# Designing a minibinder for a TIGR03067 domain

The target is a TIGR03067 domain-containing protein from Gemmata.

Target sequence: MFSAVLVASLFAPAADLNEAARKELKALEGDWVLVSTVISGTERDLPEDEQITVSVTGTKFTFGKFGDGEVTALDPSTSPKIVDFKMLRKPESGVTNEAIFKVEKDALTVVVYLGEGSRRPANFDAATEKESQTAKFVLKRVKK

Starting binder sequence: SEDELENFVDFFALLFRGLVKKKDRPILKRRVMKAVTKELEANGTIHSSKVISIVNEEIEKIKAAAGQ

Structure prediction before any mutation:
Amino acid sequence: MFSAVLVASLFAPAADLNEAARKELKALEGDWVLVSTVISGTERDLPEDEQITVSVTGTKFTFGKFGDGEVTALDPSTSPKIVDFKMLRKPESGVTNEAIFKVEKDALTVVVYLGEGSRRPANFDAATEKESQTAKFVLKRVKK
Amino acid sequence: SEDELENFVDFFALLFRGLVKKKDRPILKRRVMKAVTKELEANGTIHSSKVISIVNEEIEKIKAAAGQ
């Protein structure tokens, strides 16, 4: 009995992100438009009719009709800030993606390794090499 | 949805479709879908980096046939 309180604390849900991470996610909530990409060295500015809306609600996000995902970890105290997410639809369901991000005014930049295994990008230029298996996504916030 | 694979391929094909002429975009999608399906049948899974590699290979083939 005397260990019941301590044991309950040890089994507290790990699903709760810490307060700094929750605050960061709250600031990311809403709609964003994907406007440019760098994917394994291939750079594109997306024309308006090819831009994709990304919607963030809580820990979940959607990217148009193409899929949805869930943030599983976020640490805003690192430089660069880190975020991990899983895709929720096949064929990628359950795959954890390790990424870095930054927010600059109305721009969200995410760099993510898309290959096999675990690998967090070291910087925001990591996607510029042809064989990097890394993508950089630049999104702009949708105003009202 | 059972169309999850097509949506997955459509995402990557959309991101790269500006690199081919408009008339070639259906050809690109068809070839990428075929190659991704073959990879899934062989390996049971596919990563986004492999899909991207397939997209780039098919773009290069289309460019070579058109602009040699």

All structures and changes in binding described here are computed predictions, not measurements.

## Around the target's Ile39

If you make Ile52Met in this binder, predicted binding goes down. The binder's Ile52, on helix 3, rests against target Ile39, and a branched side chain may fit there better than flexible methionine. The variant has no reliably modelled pose, so that remains a guess.

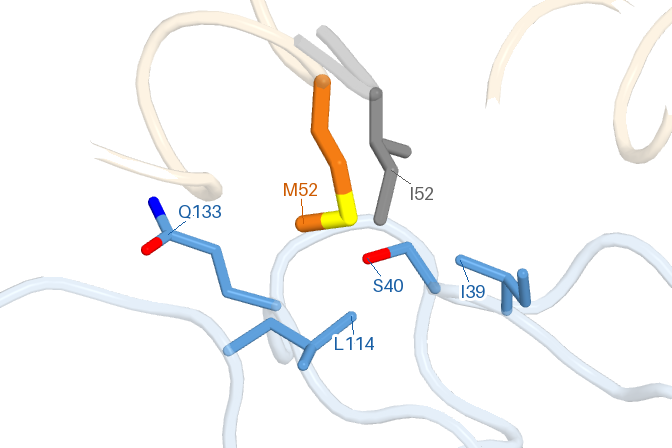
Ile52Met near target Ile39, Ser40, Leu114 and Gln133, with the old side chain gray, the new one orange and target residues blue. These views use one predicted model apiece and draw its polar contacts as dashes; some don't hold up in repeat predictions, and the text doesn't count them.

As far as predicted binding goes, Phe16Ser is detrimental. On helix 1, Phe16 covers target Ile39 and Thr42. Serine hydrogen-bonds to target Arg44 instead, while the binder's Leu14 and Leu15 lose their backbone bonds to that arginine and Leu15 leaves Ile39. A small polar group seems a poor trade for nonpolar cover, and the starting design remains the parent sequence.

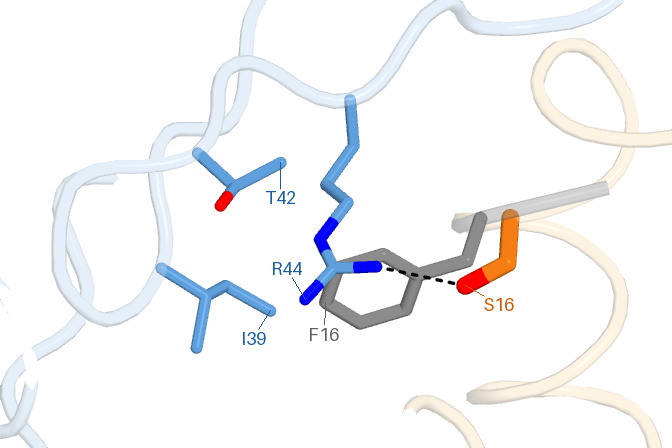
Phe16Ser beside target Ile39, Thr42 and Arg44.

## The Arg89 to Pro91 loop

Judged against the parent sequence, Asn7Asp with Leu40Tyr confers greatly improved predicted binding. On helix 1, Asp7 keeps asparagine's contact with target Phe66 but exchanges a hydrogen bond to the target's Lys65 backbone for a salt bridge with Arg89. On helix 2, Tyr40 reaches target Pro91, where leucine had no steady contact, and the binder's Thr45 gains a bond to that proline's backbone. Either mutation could be responsible, and both carry forward.

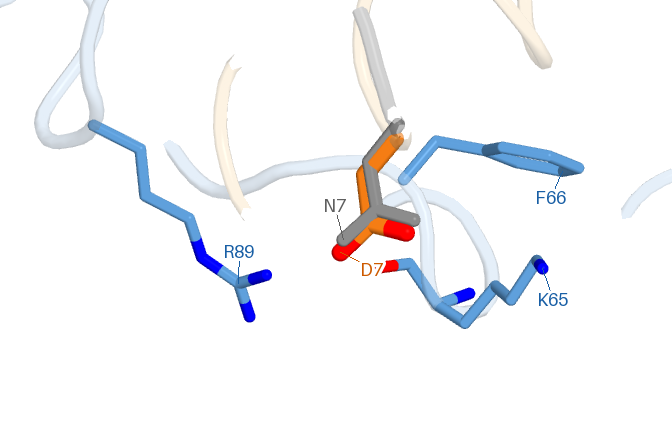
Asn7Asp among target Lys65, Phe66 and Arg89.

## The strands beside helix 1

Bottom line on Leu15Phe: much poorer predicted binding. Leu15 sits against target Ile39 and Leu46, with its backbone bonded to Arg44. Phenylalanine reaches target Leu34 and Thr37 but gives up Ile39 and that bond, and the binder's Ile52 also loses Ile39. The larger ring appears to unsettle the surrounding fit.

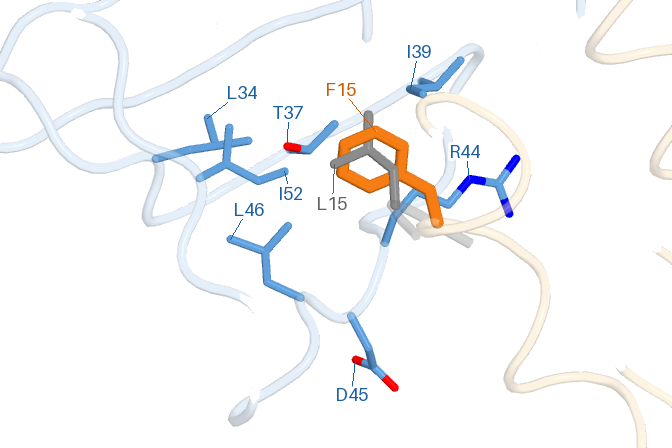
Leu15Phe with target Leu34, Thr37, Ile39, Arg44, Asp45, Leu46 and Ile52.

## Helix 3 and the loop before it

The complex bearing His47Tyr and Ser49Ala is predicted to be tighter than the parent's. In the binder's loop, histidine touches only target Glu116, whereas tyrosine also spreads over Val95 and Gly115. Ala49 drops serine's hydrogen bond to target Gln133 but keeps the backbone bond to Leu114. The broader ring may help, though the mutations arrive together. Both join the parent sequence.

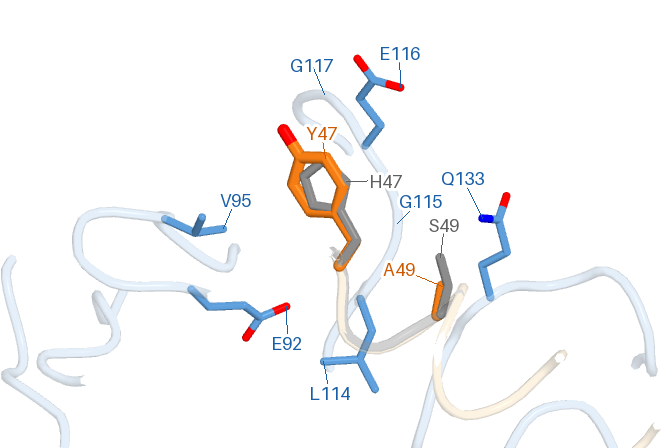
His47Tyr and Ser49Ala near target Val95, Leu114, Gly115, Glu116 and Gln133.

If you make Asn56Lys, predicted binding goes up. Asn56, on helix 3, has no lasting contact with the target. Lysine's longer reach lets its amino group hydrogen-bond to target Thr42 and the backbone of Ile39 and Ser40, which plausibly explains the gain. Lys56 carries forward.

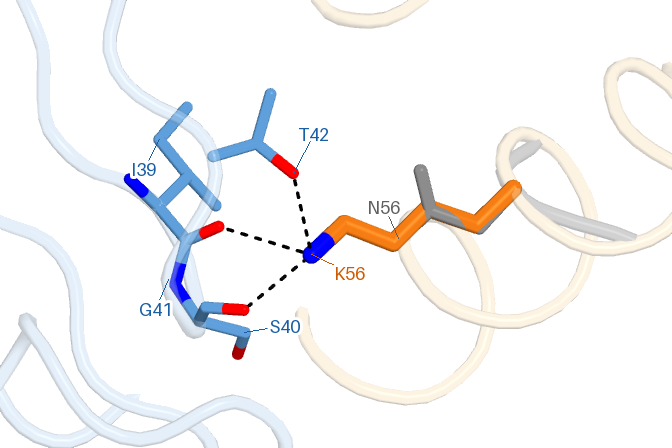
Asn56Lys beside target Ile39, Ser40, Gly41 and Thr42.

## The ends of helix 1 and their neighbors

For predicted binding, Gly18Phe is neutral. Glycine only grazes target Arg44, while phenylalanine lies against both Arg44 and Thr42. However, the binder's Leu15, Arg17 and Lys56 each give up a polar interaction, perhaps cancelling the benefit. The parent sequence keeps glycine.

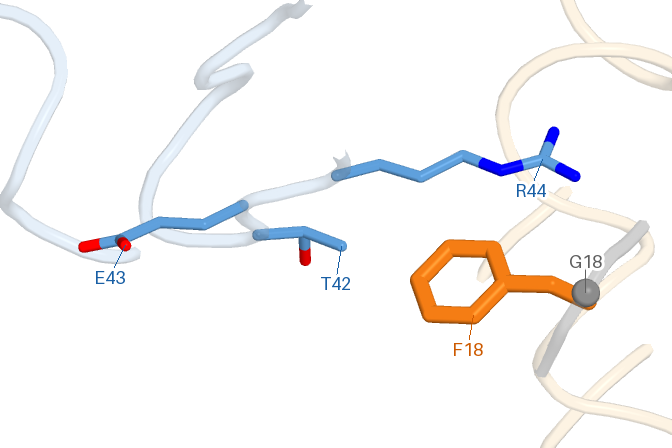
Gly18Phe next to target Thr42, Glu43 and Arg44.

Compared with the parent sequence, Glu4Gln plus Lys56Asn confers diminished predicted binding. Gln4 loses glutamate's charge but still touches target Arg89 and bonds to the Lys90 backbone. Asn56 forfeits lysine's hydrogen bonds to target Ile39, Ser40 and Thr42. Since that reverses a gain seen on its own, it is the likelier cause.

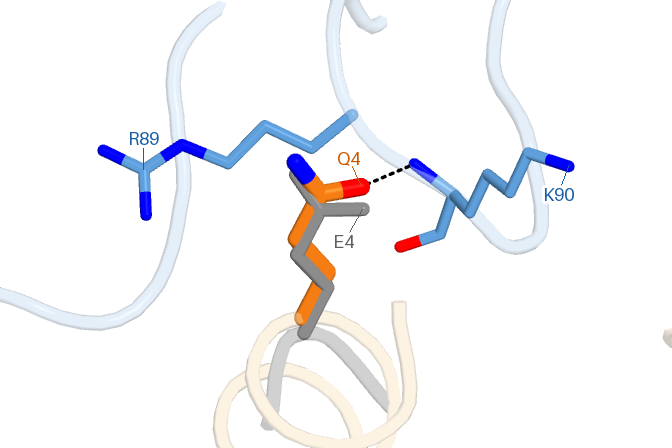
Glu4Gln beside target Arg89 and Lys90.

## Around the target's Leu114 and Glu92

Bottom line on Ala49Ser: predicted binding is essentially unaffected, and alanine stays. Serine restores the hydrogen bond to target Gln133 and adds one to the Leu114 backbone, while the binder's Tyr47 slips off target Val95. Either small residue seems to serve, which points toward His47Tyr as the source of their earlier joint gain.

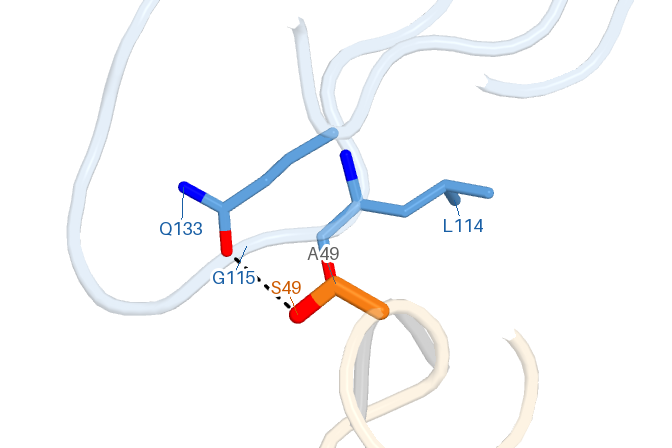
Ala49Ser with target Leu114, Gly115 and Gln133.

With Asp10Glu and Ser48Lys, the modelled complex is likely no different in strength from the parent's. Glu10 remains on target Phe66 and adds a salt bridge to Lys65. Lys48 turns serine's side-chain hydrogen bond with target Glu92 into a salt bridge and reaches Met87 and Asn97. The new contacts do not explain the flat result, and neither mutation is kept.

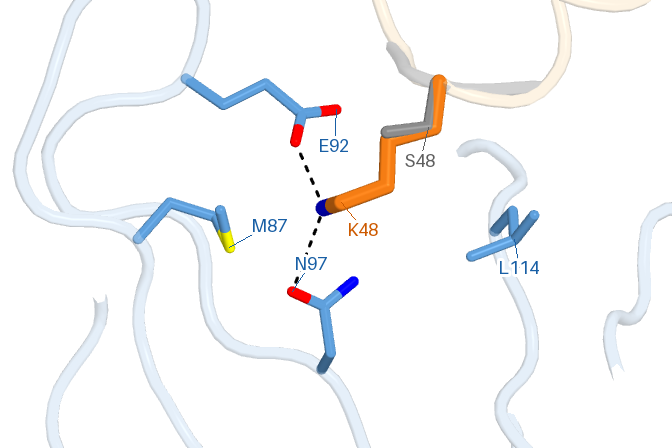
Ser48Lys among target Met87, Glu92, Asn97 and Leu114.

## Along the face of helix 1

If you make Phe8Leu and Gly18Phe, predicted binding stays put, as does the parent sequence. Leu8 touches target Pro91 and Glu92 just as phenylalanine does, and Phe18 again meets Thr42 and Arg44. Because Gly18Phe is neutral alone, position 8 probably does not require an aromatic ring.

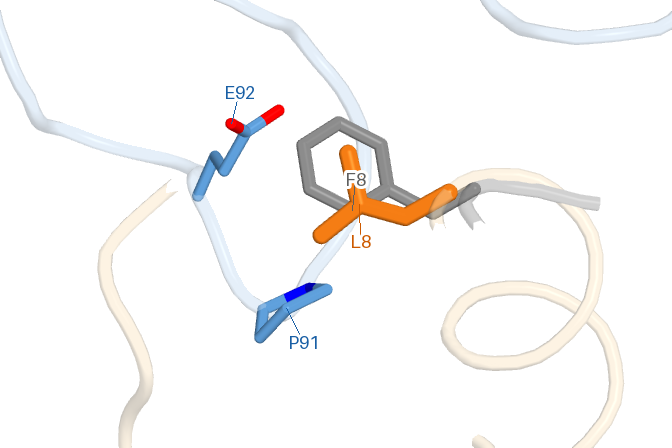
Phe8Leu against target Pro91 and Glu92.

In terms of predicted binding, Leu14Tyr with Arg17Lys is detrimental. Tyr14 keeps leucine's contacts with target Glu50, Ile52 and Phe66 and adds a bond to the Glu50 backbone. Lys17, though still positive, loses arginine's salt bridges to target Asp49 and Glu50. Arginine's broad guanidinium group may suit this acidic pair better, but tyrosine's bulk could also be responsible.

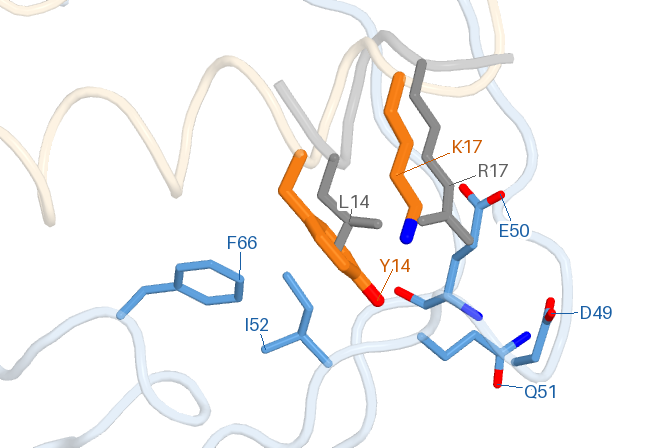
Leu14Tyr and Arg17Lys near target Asp49, Glu50, Gln51, Ile52 and Phe66.

Judged against the current parent sequence, Leu15Phe confers diminished predicted binding. This time the ring keeps target Ile39 while reaching Leu34 and Thr37, but the backbone bond to Arg44 disappears again. The binder's Asp7 also loses its salt bridge to target Arg89, suggesting that the extra bulk nudges helix 1 out of place.

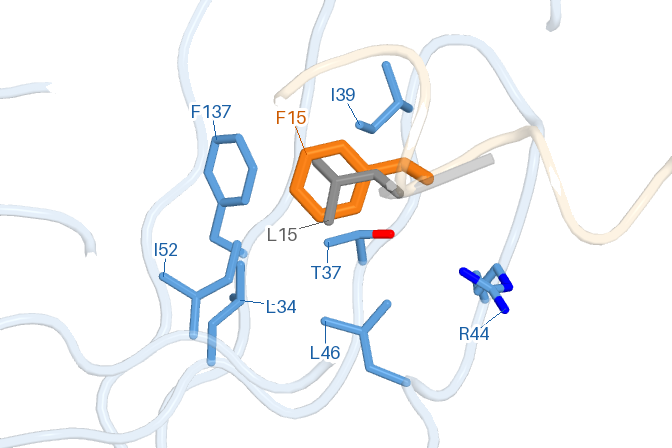
Leu15Phe with target Leu34, Thr37, Ile39, Arg44, Leu46, Ile52 and Phe137.

## The rim around the target's Pro91

Bottom line on Tyr40Leu: no real change in predicted binding, so tyrosine stays. In this background, leucine also reaches target Pro91. That makes Asn7Asp the likelier source of the earlier large gain, although it is never tested alone.

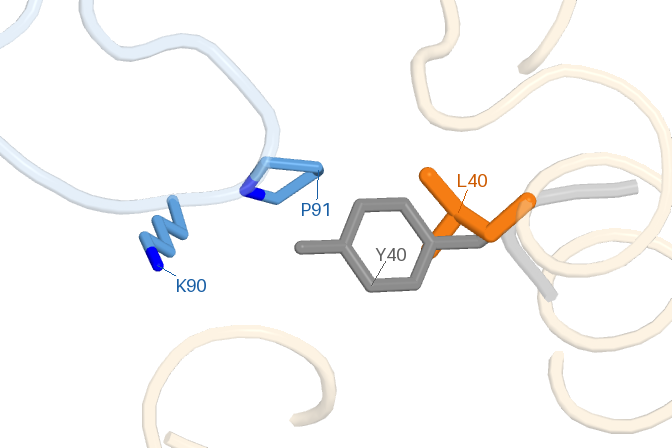
Tyr40Leu beside target Lys90 and Pro91.

The complex bearing Thr45Ile and Tyr47Asn is predicted to be about as tight as the parent's. Isoleucine cannot make threonine's hydrogen bond to the target's Pro91 backbone, and Asn47 leaves target Val95 and merely brushes Gly115 and Glu116. The binder's Arg25 gains a salt bridge with target Glu50, which might compensate. Neither mutation is kept, but the result casts doubt on how much Tyr47 matters.

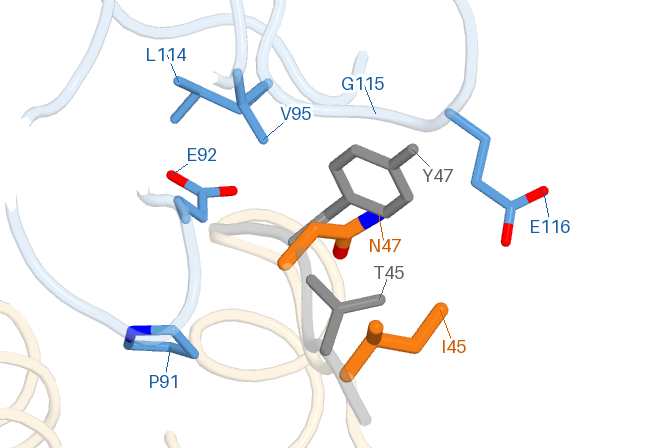
Thr45Ile and Tyr47Asn near target Pro91, Glu92, Val95, Leu114, Gly115 and Glu116.

## Helix 1 and the target's charged residues

If you make Phe11Val and Arg17Glu, predicted binding drops sharply. Phe11 nestles among target Ile52, Phe63 and Phe66, and the smaller valine no longer reaches Ile52. Glu17 brings a negative charge toward target Asp49 and Glu50 and loses contact with both. The start of helix 1 also loses its hold on target Arg89 to Pro91. Lost packing and charge repulsion could each contribute.

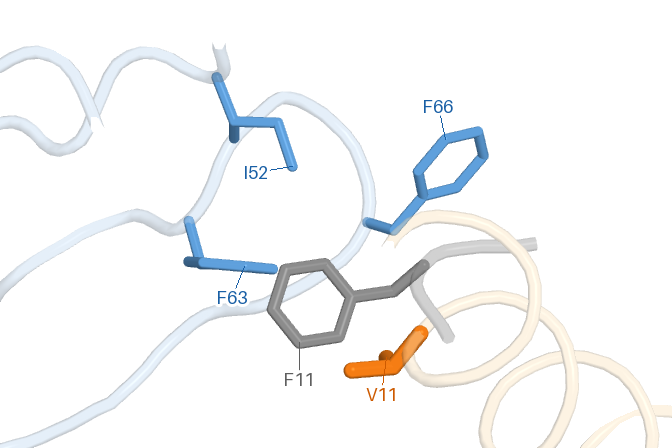
Phe11Val with target Ile52, Phe63 and Phe66.

As far as predicted binding goes, Glu4Gly is neutral. Glutamate lies along target Arg89 and Lys90 and bonds to the Lys90 backbone, whereas glycine makes only glancing contact. Glu4 stays, but appears dispensable, which supports attributing the Glu4Gln and Lys56Asn loss to position 56.

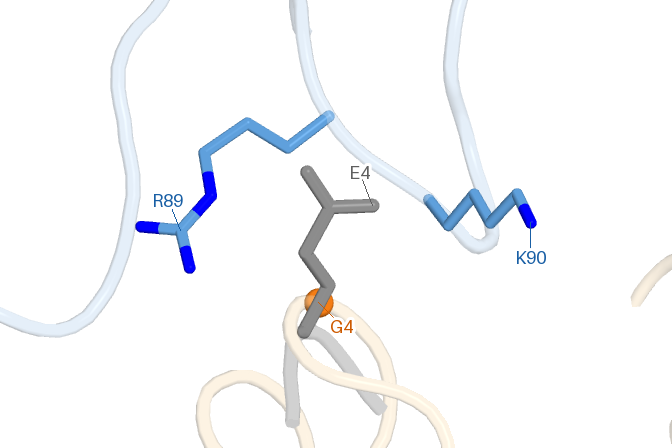
Glu4Gly beside target Arg89 and Lys90.

Relative to the parent sequence, Arg17Gln with Gly18Met confers weaker predicted binding. Gln17 offers a hydrogen bond to target Glu50 in place of the salt bridges to Asp49 and Glu50, while Met18 leans on target Arg44. Every variant that replaces Arg17 fares worse, suggesting that it matters, though each carries a second mutation.

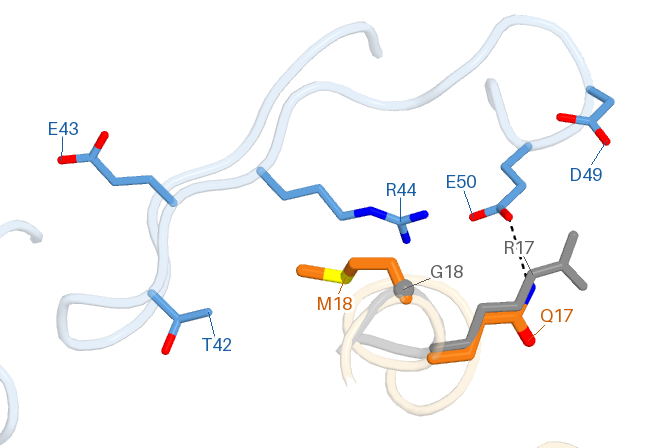
Arg17Gln and Gly18Met near target Thr42, Glu43, Arg44, Asp49 and Glu50.

## What this target wants

The best design carries Asn7Asp, Leu40Tyr, His47Tyr, Ser49Ala and Asn56Lys. It has a confidently modelled interface and is predicted to bind far better than the starting design.

Final sequence: SEDELEDFVDFFALLFRGLVKKKDRPILKRRVMKAVTKEYEANGTIYSAKVISIVKEEIEKIKAAAGQ

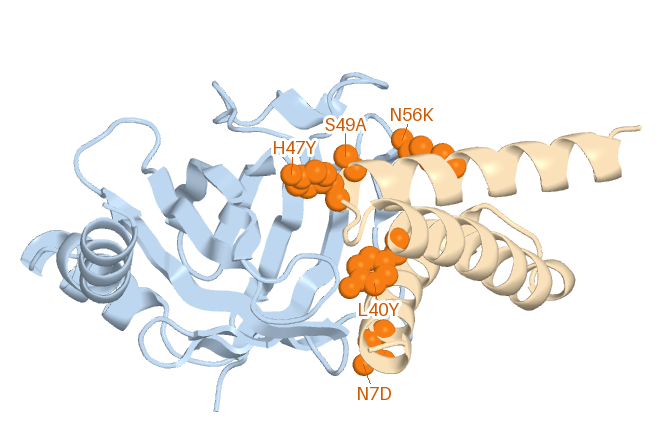
The final complex, with the target pale blue, the binder pale orange and side chains that differ from the start as orange spheres.

The predictions favor a closely fitted nonpolar face: binder Leu15, Phe16 and Ile52 around target Ile39, and probably Phe11 and Leu14 against target Ile52 and Phe66. Around it, they favor lysine at 56 to reach the target's Ile39 to Thr42 turn and, on evidence from paired mutations, aspartate at 7 opposite Arg89 and arginine at 17 opposite Asp49 and Glu50.

Binder positions 4, 8, 10, 18, 40, 45, 47 and 48 appear more tolerant, and either alanine or serine suits 49. The changes to avoid, by these predictions, are phenylalanine at 15, serine at 16, methionine at 52, and probably shrinking Phe11 or replacing Arg17. Extra contacts alone do not ensure better predicted binding, especially when they displace existing ones.